# Mutating a minibinder against a Paraburkholderia DUF3164 protein

The target is a DUF3164 family protein from Paraburkholderia.

Target sequence: MANLKNATKNLELVNGPRHEDYRARIESALLRIKKRGVKFTIFGQLVDEVSGITKIHRTTITRNDTYNMLVTWHFLKYGGDLNSLVEDGAPREVLIALVRQLRVELLAARRDMKEMQSALSQKARSLSDSNPATRSEQSDEQCDYIDFANLGKLVLELVDRSEGTFEIDFKAGTFIDKVARPGNQKFGGAPQTRKFMKWAAGHKAYLETVQQLMKLARWERGGPNT

Starting binder sequence: SSALERKVNRFDEAARSAVDFLIENTDEPQFVINFFQLVLDVIEELLDEIVDDPDEPNPAQLVVQLINLLRTLKQKVIDWVKSH

Computed backbone of the complex, before any changes:
């Protein structure tokens, strides 16, 4: 933080009135492009448009870190193919802008997910409240689902804690007691376990996928489990 | 390619496949939303690794890859949840 601030101040001390004129013209050109609603798929096309409006050579725009960064911020917000931004090499300022853009988009995505979760909850509550008879049935159905999911998780935990004594055969829709006598090992089945098996398969797939992602994200290629 | 580049590529492939798998194998929007939040957590961790690695030759390219991954998967999740 302090080093970036000092570098910015030193740059300002070197650049004179011509620099401020060029900067102002570039900012004005970008505002005009924004107001027209024109999008550029390729970064170089945006640079060419700014060059045409300002009468500043494109190489002056791309070689100067300040001018490049102004155009880069506009491209990040309104542009298209981000790969075109890094094709010709990315100065440090472009990397800083990309990092900030990703952090902003992460926050926005987390907010969007929370809003969708709230909307799902509000929809369920609204259906419960809109008709006393339907509300009673919808409320009971929601409570039944929550209790069902909690019981399902408990069943999965019991199976896990059995350390192989009990297993679930998702294909057959049955439980297996591995220590029972042959012929007495299977229990459960449709229709008794149908809803549980569907729910449990989805939940298990989710958990396995999470474990696989964490393994892949944290291990380098060429590890023991490649 | 660098070790970090390989890690980001492996995650990119895995995350895309996992979202497709979940969409095909669950009816419950909450599972897909929760999973995508884990994907966001991993993207943030990878970004921190990219920023903290002085030896990475192409950090900007990796950040662009993560932005594209985030945008693609976010839209896929939103579209799927709205249809369910």
């Amino acid at each position: 933080m302090a080093n970036l601030k000092n570098a910015t101040k030193n740059l300002e001390l070197v650049n004179g009135p011509r620099h401020e004129d060029y900067r102002a013209r570039i900012e004005s050109a970008l505002l005009r492009i924004k107001k027209r609603g024109v999008k550029f798929t390729i970064f170089g096309q945006l640079v060419d448009e700014v060059s045409g409006i300002t009468k500043i050579h494109r190489t002056t725009i791309t070689r100067n870190d300040t001018y490049n960064m102004l155009v880069t911020w506009h491209f990040l917000k309104y542009g298209g193919d981000l790969n075109s931004l890094v094709e010709d090499g990315a100065p440090r300022e472009v990397l800083i802008a990309l990092v900030r853009q990703l952090r902003v988009e992460l926050l926005a995505a987390r907010r969007d997910m929370k809003e969708m979760q709230s909307a799902l909850s509000q929809k369920a509550r609204s259906l419960s409240d809109s008709n006393p008879a339907t509300r009673s049935e919808q409320s009971d159905e929601q409570c039944d689902y929550i209790d069902f999911a909690n019981l399902g998780k408990l069943v999965l935990e019991l199976v896990d804690r059995s350390e192989g004594t009990f297993e679930i055969d998702f294909k057959a829709g049955t439980f297996i007691d591995k220590v029972a006598r042959p012929g007495n090992q299977k229990f459960g089945g449709a229709p008794q376990t149908r809803k549980f098996m569907k729910w449990a398969a989805g939940h298990k797939a989710y958990l396995e996928t999470v474990q696989q992602l964490m393994k892949l994200a944290r291990w380098e290629r060429g590890g023991p489990n490649t | 390619s660098s070790a970090l580049e390989r890690k980001v590529n492996r995650f990119d492939e895995a995350a895309r496949s996992a979202v497709d798998f979940l969409i095909e194998n669950t009816d419950e929007p909450q599972f897909v939303i929760n999973f995508f939040q884990l994907v966001l957590d991993v993207i943030e961790e990878l970004l921190d690794e990219i920023v903290d690695d002085p030896d990475e030759p192409n950090p900007a390219q990796l950040v662009v890859q993560l932005i594209n991954l985030l945008r693609t998967l976010k839209q896929k999740v939103i579209d799927w949840v709205k249809s369910h």

All structures and binding effects described here are computed predictions, not laboratory measurements.

## Trial 1: K7W

K7W is predicted to impair binding severely. In the binder's first helix, K7 only grazes target L216, A217 and W219. Tryptophan packs against target Q212 and L216, but the binder shifts, and its I43 and P59 lose target L102 and L95. The rigid ring may fit only at the expense of distant packing. The starting design remains the current lead.

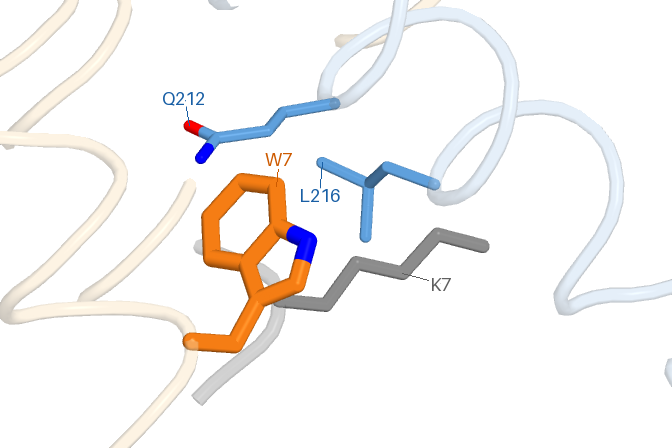
K7W with the old binder laid onto the new pose, showing the old side chain in gray, the new in orange, and target Q212 and L216 in blue. These views use one predicted model apiece and draw its polar contacts as dashes; the text follows the consensus of the predictions, so the two can differ.

## Trial 2: A14H

A14H scores level with the current lead and is not kept. In the first helix, alanine lightly brushes target L213 and L216, whereas histidine packs against L216. Binder F21 and F31 also gain contacts with target T209 and Y206. There seems to be room for the ring, but little reward for filling it.

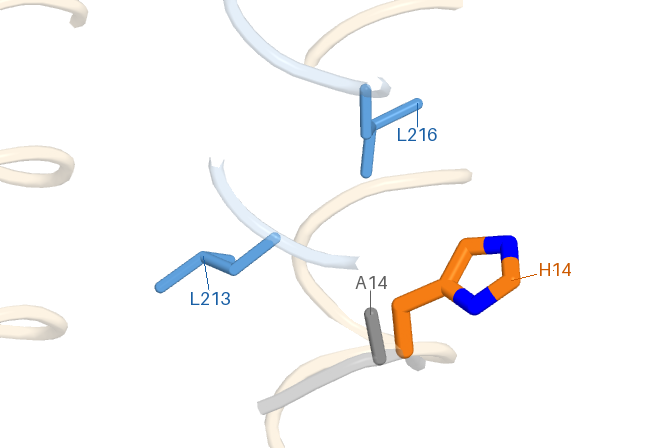
A14H beside target L213 and L216.

## Trial 3: E28D

Predicted binding is essentially unchanged by E28D, which is set aside. E28, in the loop after the binder's first helix, rests against target Y145. Aspartate keeps the charge but is a carbon shorter and makes no lasting target contact, suggesting that the Y145 contact contributes little.

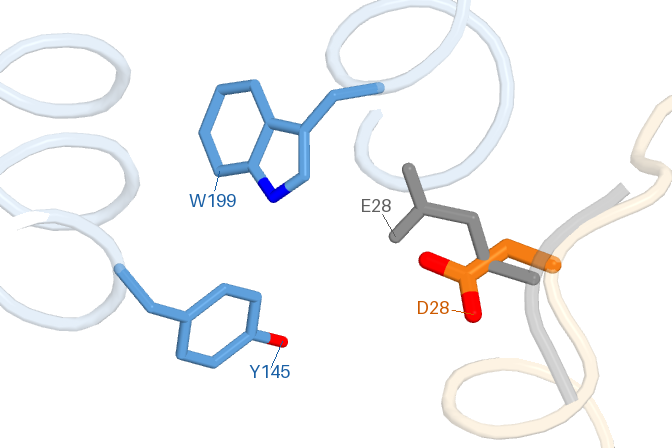
E28D with target Y145 and W199.

## Trial 4: R10W

The R10W variant is expected to be a much weaker binder and is dropped. R10, in the first helix, just reaches target L216. Tryptophan packs on that leucine, but the pose moves: binder I33 trades target M113 for L120, while I43 and P59 again lose target L102 and L95. As with K7W, a local gain probably disturbs the wider fit.

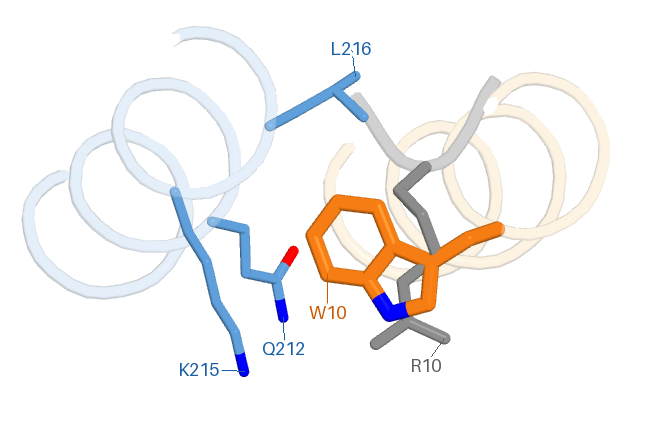
R10W near target Q212, K215 and L216, with the old binder laid onto the new pose.

## Trial 5: Q37L

Q37L is computed to be neutral, so the current lead stands. Q37, in the binder's second helix, lies against target M113. Leucine keeps that contact and adds target R110, while binder Q30 gains a hydrogen bond to target Q117. A nonpolar side chain suits methionine and the carbon stem of arginine, yet brings no apparent advantage.

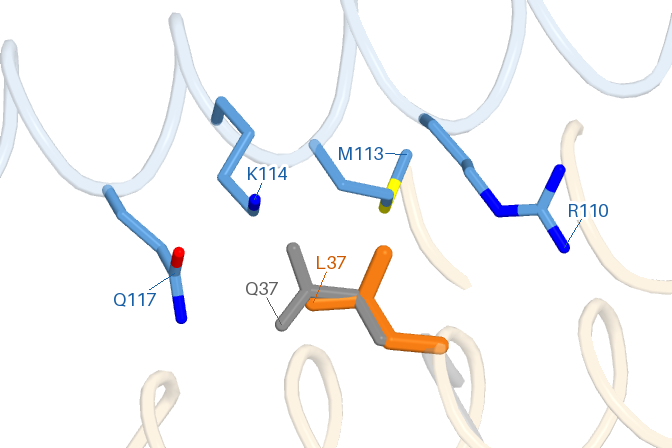
Q37L among target R110, M113, K114 and Q117.

## Trial 6: A3P

A3P makes no appreciable difference to the score and is not retained. Near the binder's N-terminus, A3 skims target E220, and proline has no stable target contact. A helix's first turn often tolerates proline, and there is little interface here to lose.

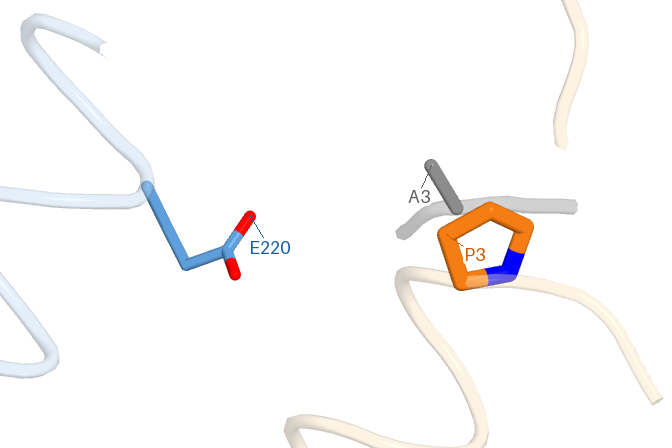
A3P near target E220.

## Trial 7: A60L+V64Y

A60L+V64Y is inferior by the score and is discarded. In the binder's third helix, A60 packs on target V86, and V64 on target L82, N83 and L98. In a shifted pose, L60 meets target L76 instead, and Y64 meets target W73, L76 and K77. The binder's contacts with target L102 through I43 and L95 through P59 disappear. The larger pair may overfill a snug site, though neither mutation can be blamed individually.

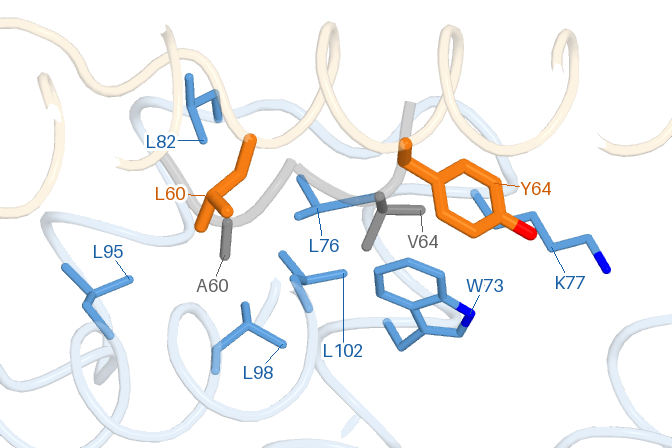
A60L+V64Y with target W73, L76, K77, L82, L95, L98 and L102, the old binder laid onto the new pose.

## Trial 8: I67V

With I67V, expected binding stays about the same, and isoleucine is retained. This third-helix residue packs against target L82, Q101 and L102. Valine, one carbon smaller, gives up Q101 but holds both leucines, which may be the contacts that matter.

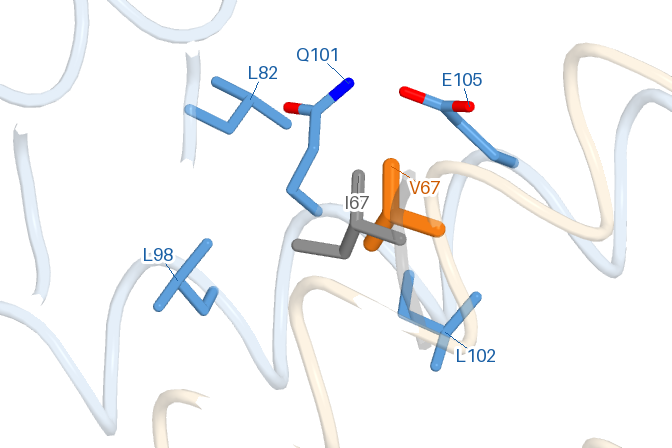
I67V facing target L82, L98, Q101, L102 and E105.

## Trial 9: Q30H+F35K

Q30H+F35K is predicted to improve binding and becomes the current lead. Both positions lie in the binder's second helix. Q30 makes only glancing contact with target Q117 and L120, while histidine packs against both, plausibly helped by its flat ring.

F35 lies against target Y206, T209 and L213. Lysine retains only Y206, adding a hydrogen bond to it that involves the backbone, and binder A18 also reaches Y206. Because the mutations arrive together, the gain cannot be assigned to either.

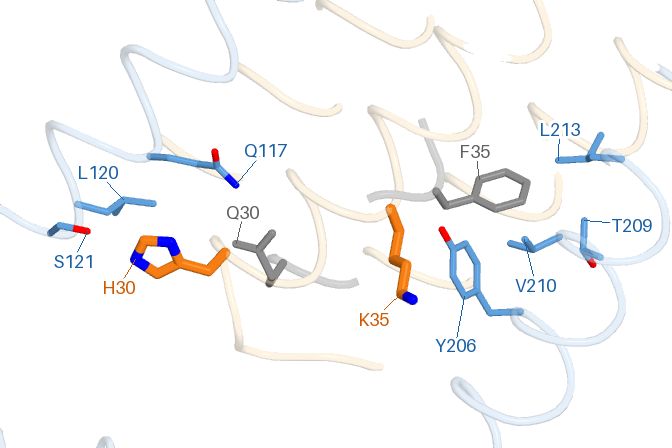
Q30H+F35K with target Q117, L120, Y206, T209 and L213.

## Trial 10: Q37M

Q37M scores neither above nor below the current lead and is left out. Glutamine packs on target M113, while flexible methionine also reaches target R110 and K114. As with leucine, broader nonpolar contact at this second-helix position brings no computed benefit.

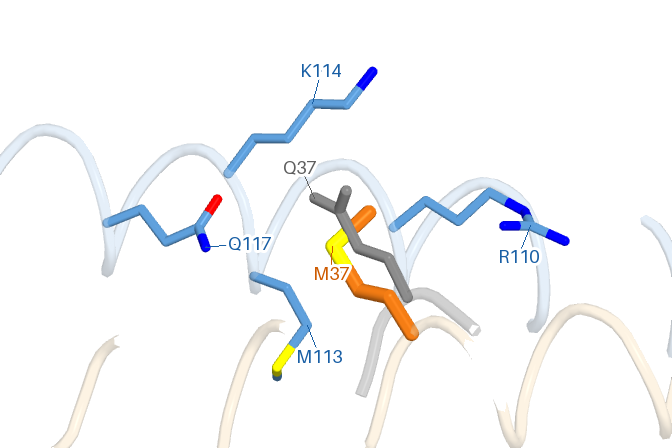
Q37M alongside target R110, M113, K114 and Q117.

## Trial 11: A3N+H30W

The computed effect of A3N+H30W is negligible, and neither mutation is kept. Asparagine at the binder's tip gives up alanine's faint contact with target E220. In the second helix, tryptophan leaves histidine's partners, target Q117 and L120, for target Q142, and binder A18 loses target Y206. The new contact may offset the losses, but the pair does not establish this.

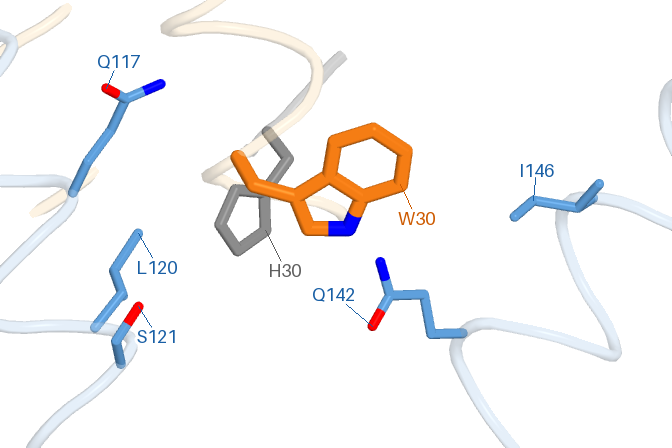
H30W with target Q117, L120, S121, Q142 and I146.

## Trial 12: K35L

K35L is superior by the score and joins H30 in the current lead. Lysine packs on and hydrogen-bonds to target Y206. Leucine loses the bond but packs against both Y206 and T209. Binder L22, H30 and F31 gain target A205, Y145 and G202, respectively, while binder A18 and V77 lose target Y206 and M113.

This single mutation shows that the prediction prefers leucine to lysine here. A likely reason is that a compact nonpolar side chain suits the largely hydrophobic surface without the cost of burying a charge.

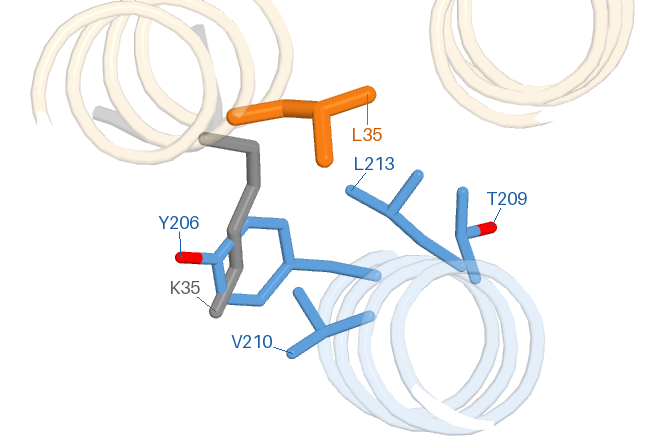
K35L against target Y206, T209, V210 and L213, with the old binder laid onto the new pose.

## Trial 13: A18N+N68Y

A18N+N68Y is expected to bind about as well as the current lead and is not adopted. In the first helix, asparagine adds target T209 to alanine's contact with target L213. In the third, N68 hardly meets target L82 and N83, whereas tyrosine packs on L82 and hydrogen-bonds to its backbone. Binder L38 also gains target L213. The contacts do not explain the lack of improvement.

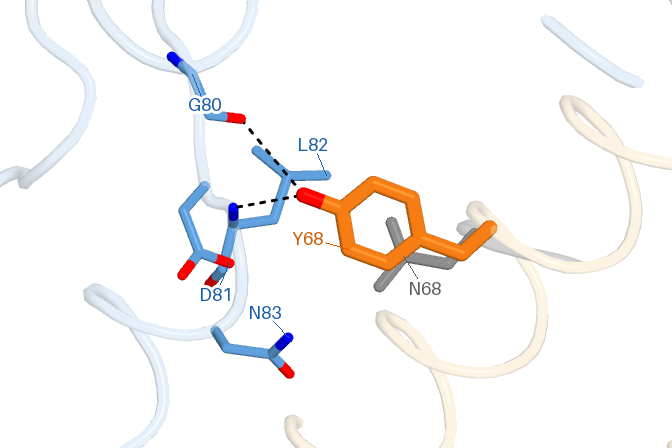
N68Y beside target G80, D81, L82 and N83.

## Trial 14: I33L

The score holds steady with I33L, and isoleucine stays. In the binder's second helix, I33 packs against target M113, M116 and Q117. Leucine, equal in size but differently branched, loses M113. Binder F36 and Q37 also cover that methionine in the current lead, which may make the loss tolerable.

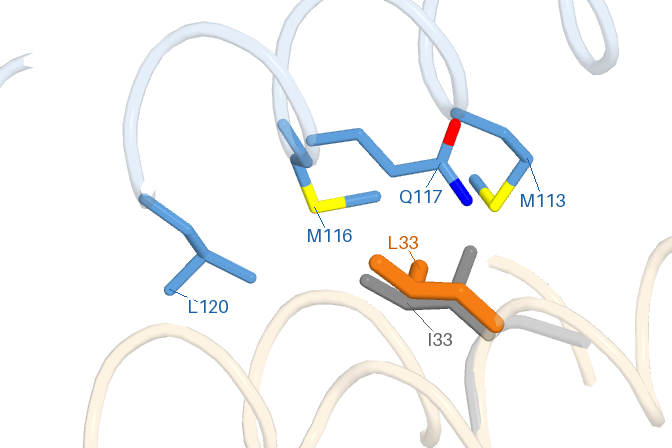
I33L with target M113, M116, Q117 and L120.

## Trial 15: K7R

K7R neither improves nor impairs predicted binding and is passed over. In the current lead, K7 packs on target W219, while arginine lies against target E220 and R221. Together with K7W, this suggests that the position accepts a flexible, charged side chain more readily than a bulky aromatic one.

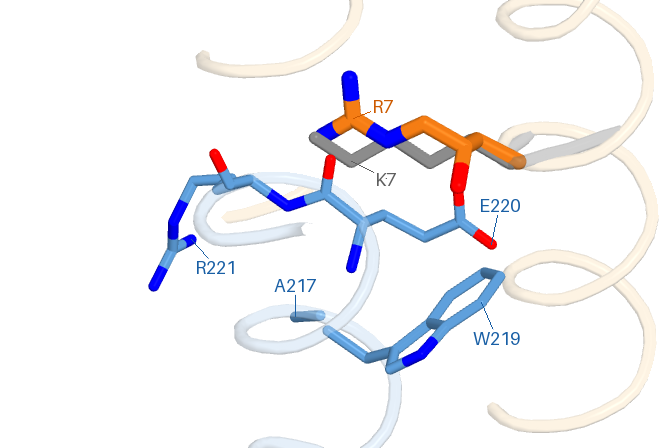
K7R near target A217, W219, E220 and R221.

## Trial 16: F21W+Q37M

F21W+Q37M ties with the current lead by the score and is not carried forward. In the first helix, the larger ring exchanges target T209 for A205. In the second, methionine adds target K114 to glutamine's M113 contact, and binder H30 regains target Q117. Since Q37M alone was neutral on an earlier lead, F21W is probably tolerated too, so tryptophan is not disruptive everywhere in the first helix.

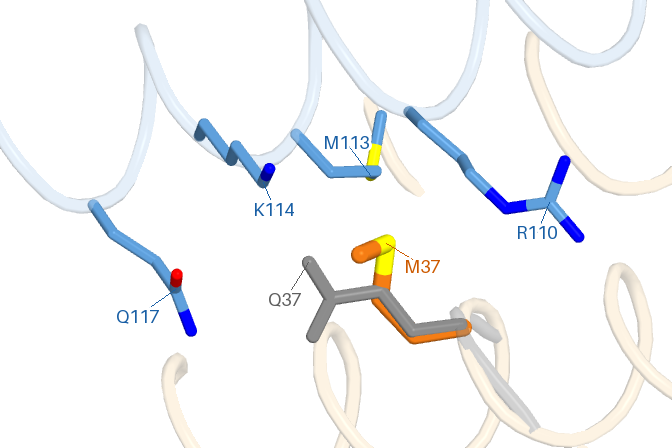
Q37M with target R110, M113, K114 and Q117.

## Trial 17: L40M+K74Y

L40M+K74Y is computed to be neither favorable nor unfavorable, leaving the current lead in place. In the second helix, methionine keeps leucine's packing on target L106, A109 and R110 and adds a backbone-involving hydrogen bond with R110. In the third, tyrosine preserves lysine's packing on target A109 and D112, adds target M113, and replaces the D112 salt bridge with a hydrogen bond. Binder V77 and I78 also gain M113. The extra packing may compensate for the lost charge pair.

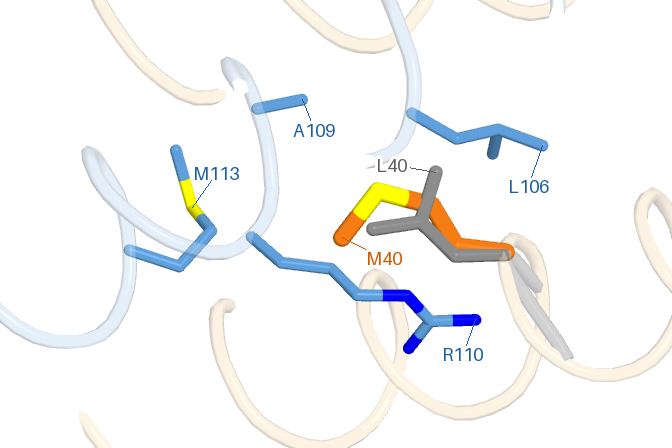
L40M against target L106, A109, R110 and M113.

## The final design

The best design comes from trial 12 and differs from the start by Q30H+F35L. It is expected to be a stronger binder than the starting design, and its interface is predicted with confidence.

Final binder sequence: SSALERKVNRFDEAARSAVDFLIENTDEPHFVINLFQLVLDVIEELLDEIVDDPDEPNPAQLVVQLINLLRTLKQKVIDWVKSH

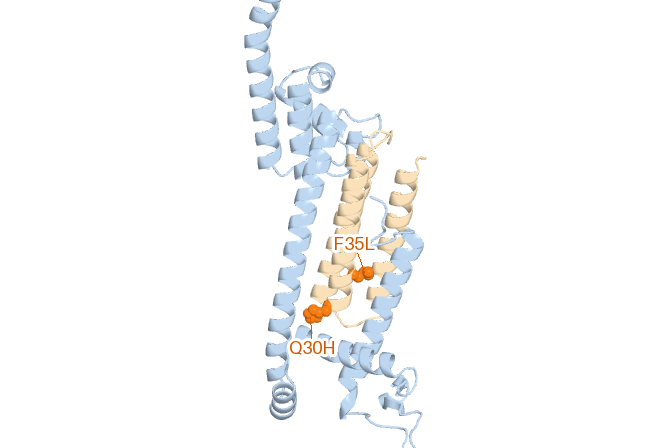
The final complex, with the target pale blue, the binder pale orange and the Q30H+F35L side chains as orange spheres.

## What the predictions favor for this target

The modelled interface rests on nonpolar packing along the target's long helix. Binder L40, I43, L47, V63, L66, I67 and L70 cover target L102, L106 and their neighbors, while I33 and F36 meet target M113. Charges complement this surface: binder D41 and E44 pair with target R110, D48 with R103, R71 with E105, and K74 with D112. Binder D27 also pairs with target K198. Most of these positions were never mutated, so their importance is inferred from the structure.

A second patch, from target Y206 to L213, takes hydrophobic binder residues F11, L22, F31, L35 and L38. The clearest single preference is for leucine over lysine at binder position 35. Histidine at 30, beside target L120, belongs to the best combination, though its own contribution is unresolved. Position 37 accepts polar or nonpolar side chains, and 33 and 67 tolerate conservative aliphatic swaps.

The predictions argue against tryptophan at binder positions 7 and 10, and against enlarging 60 and 64 together. Each of these changes shifts the pose and breaks the packing of binder I43 on target L102 and P59 on target L95. Preserving that overall fit appears to matter more than adding contacts.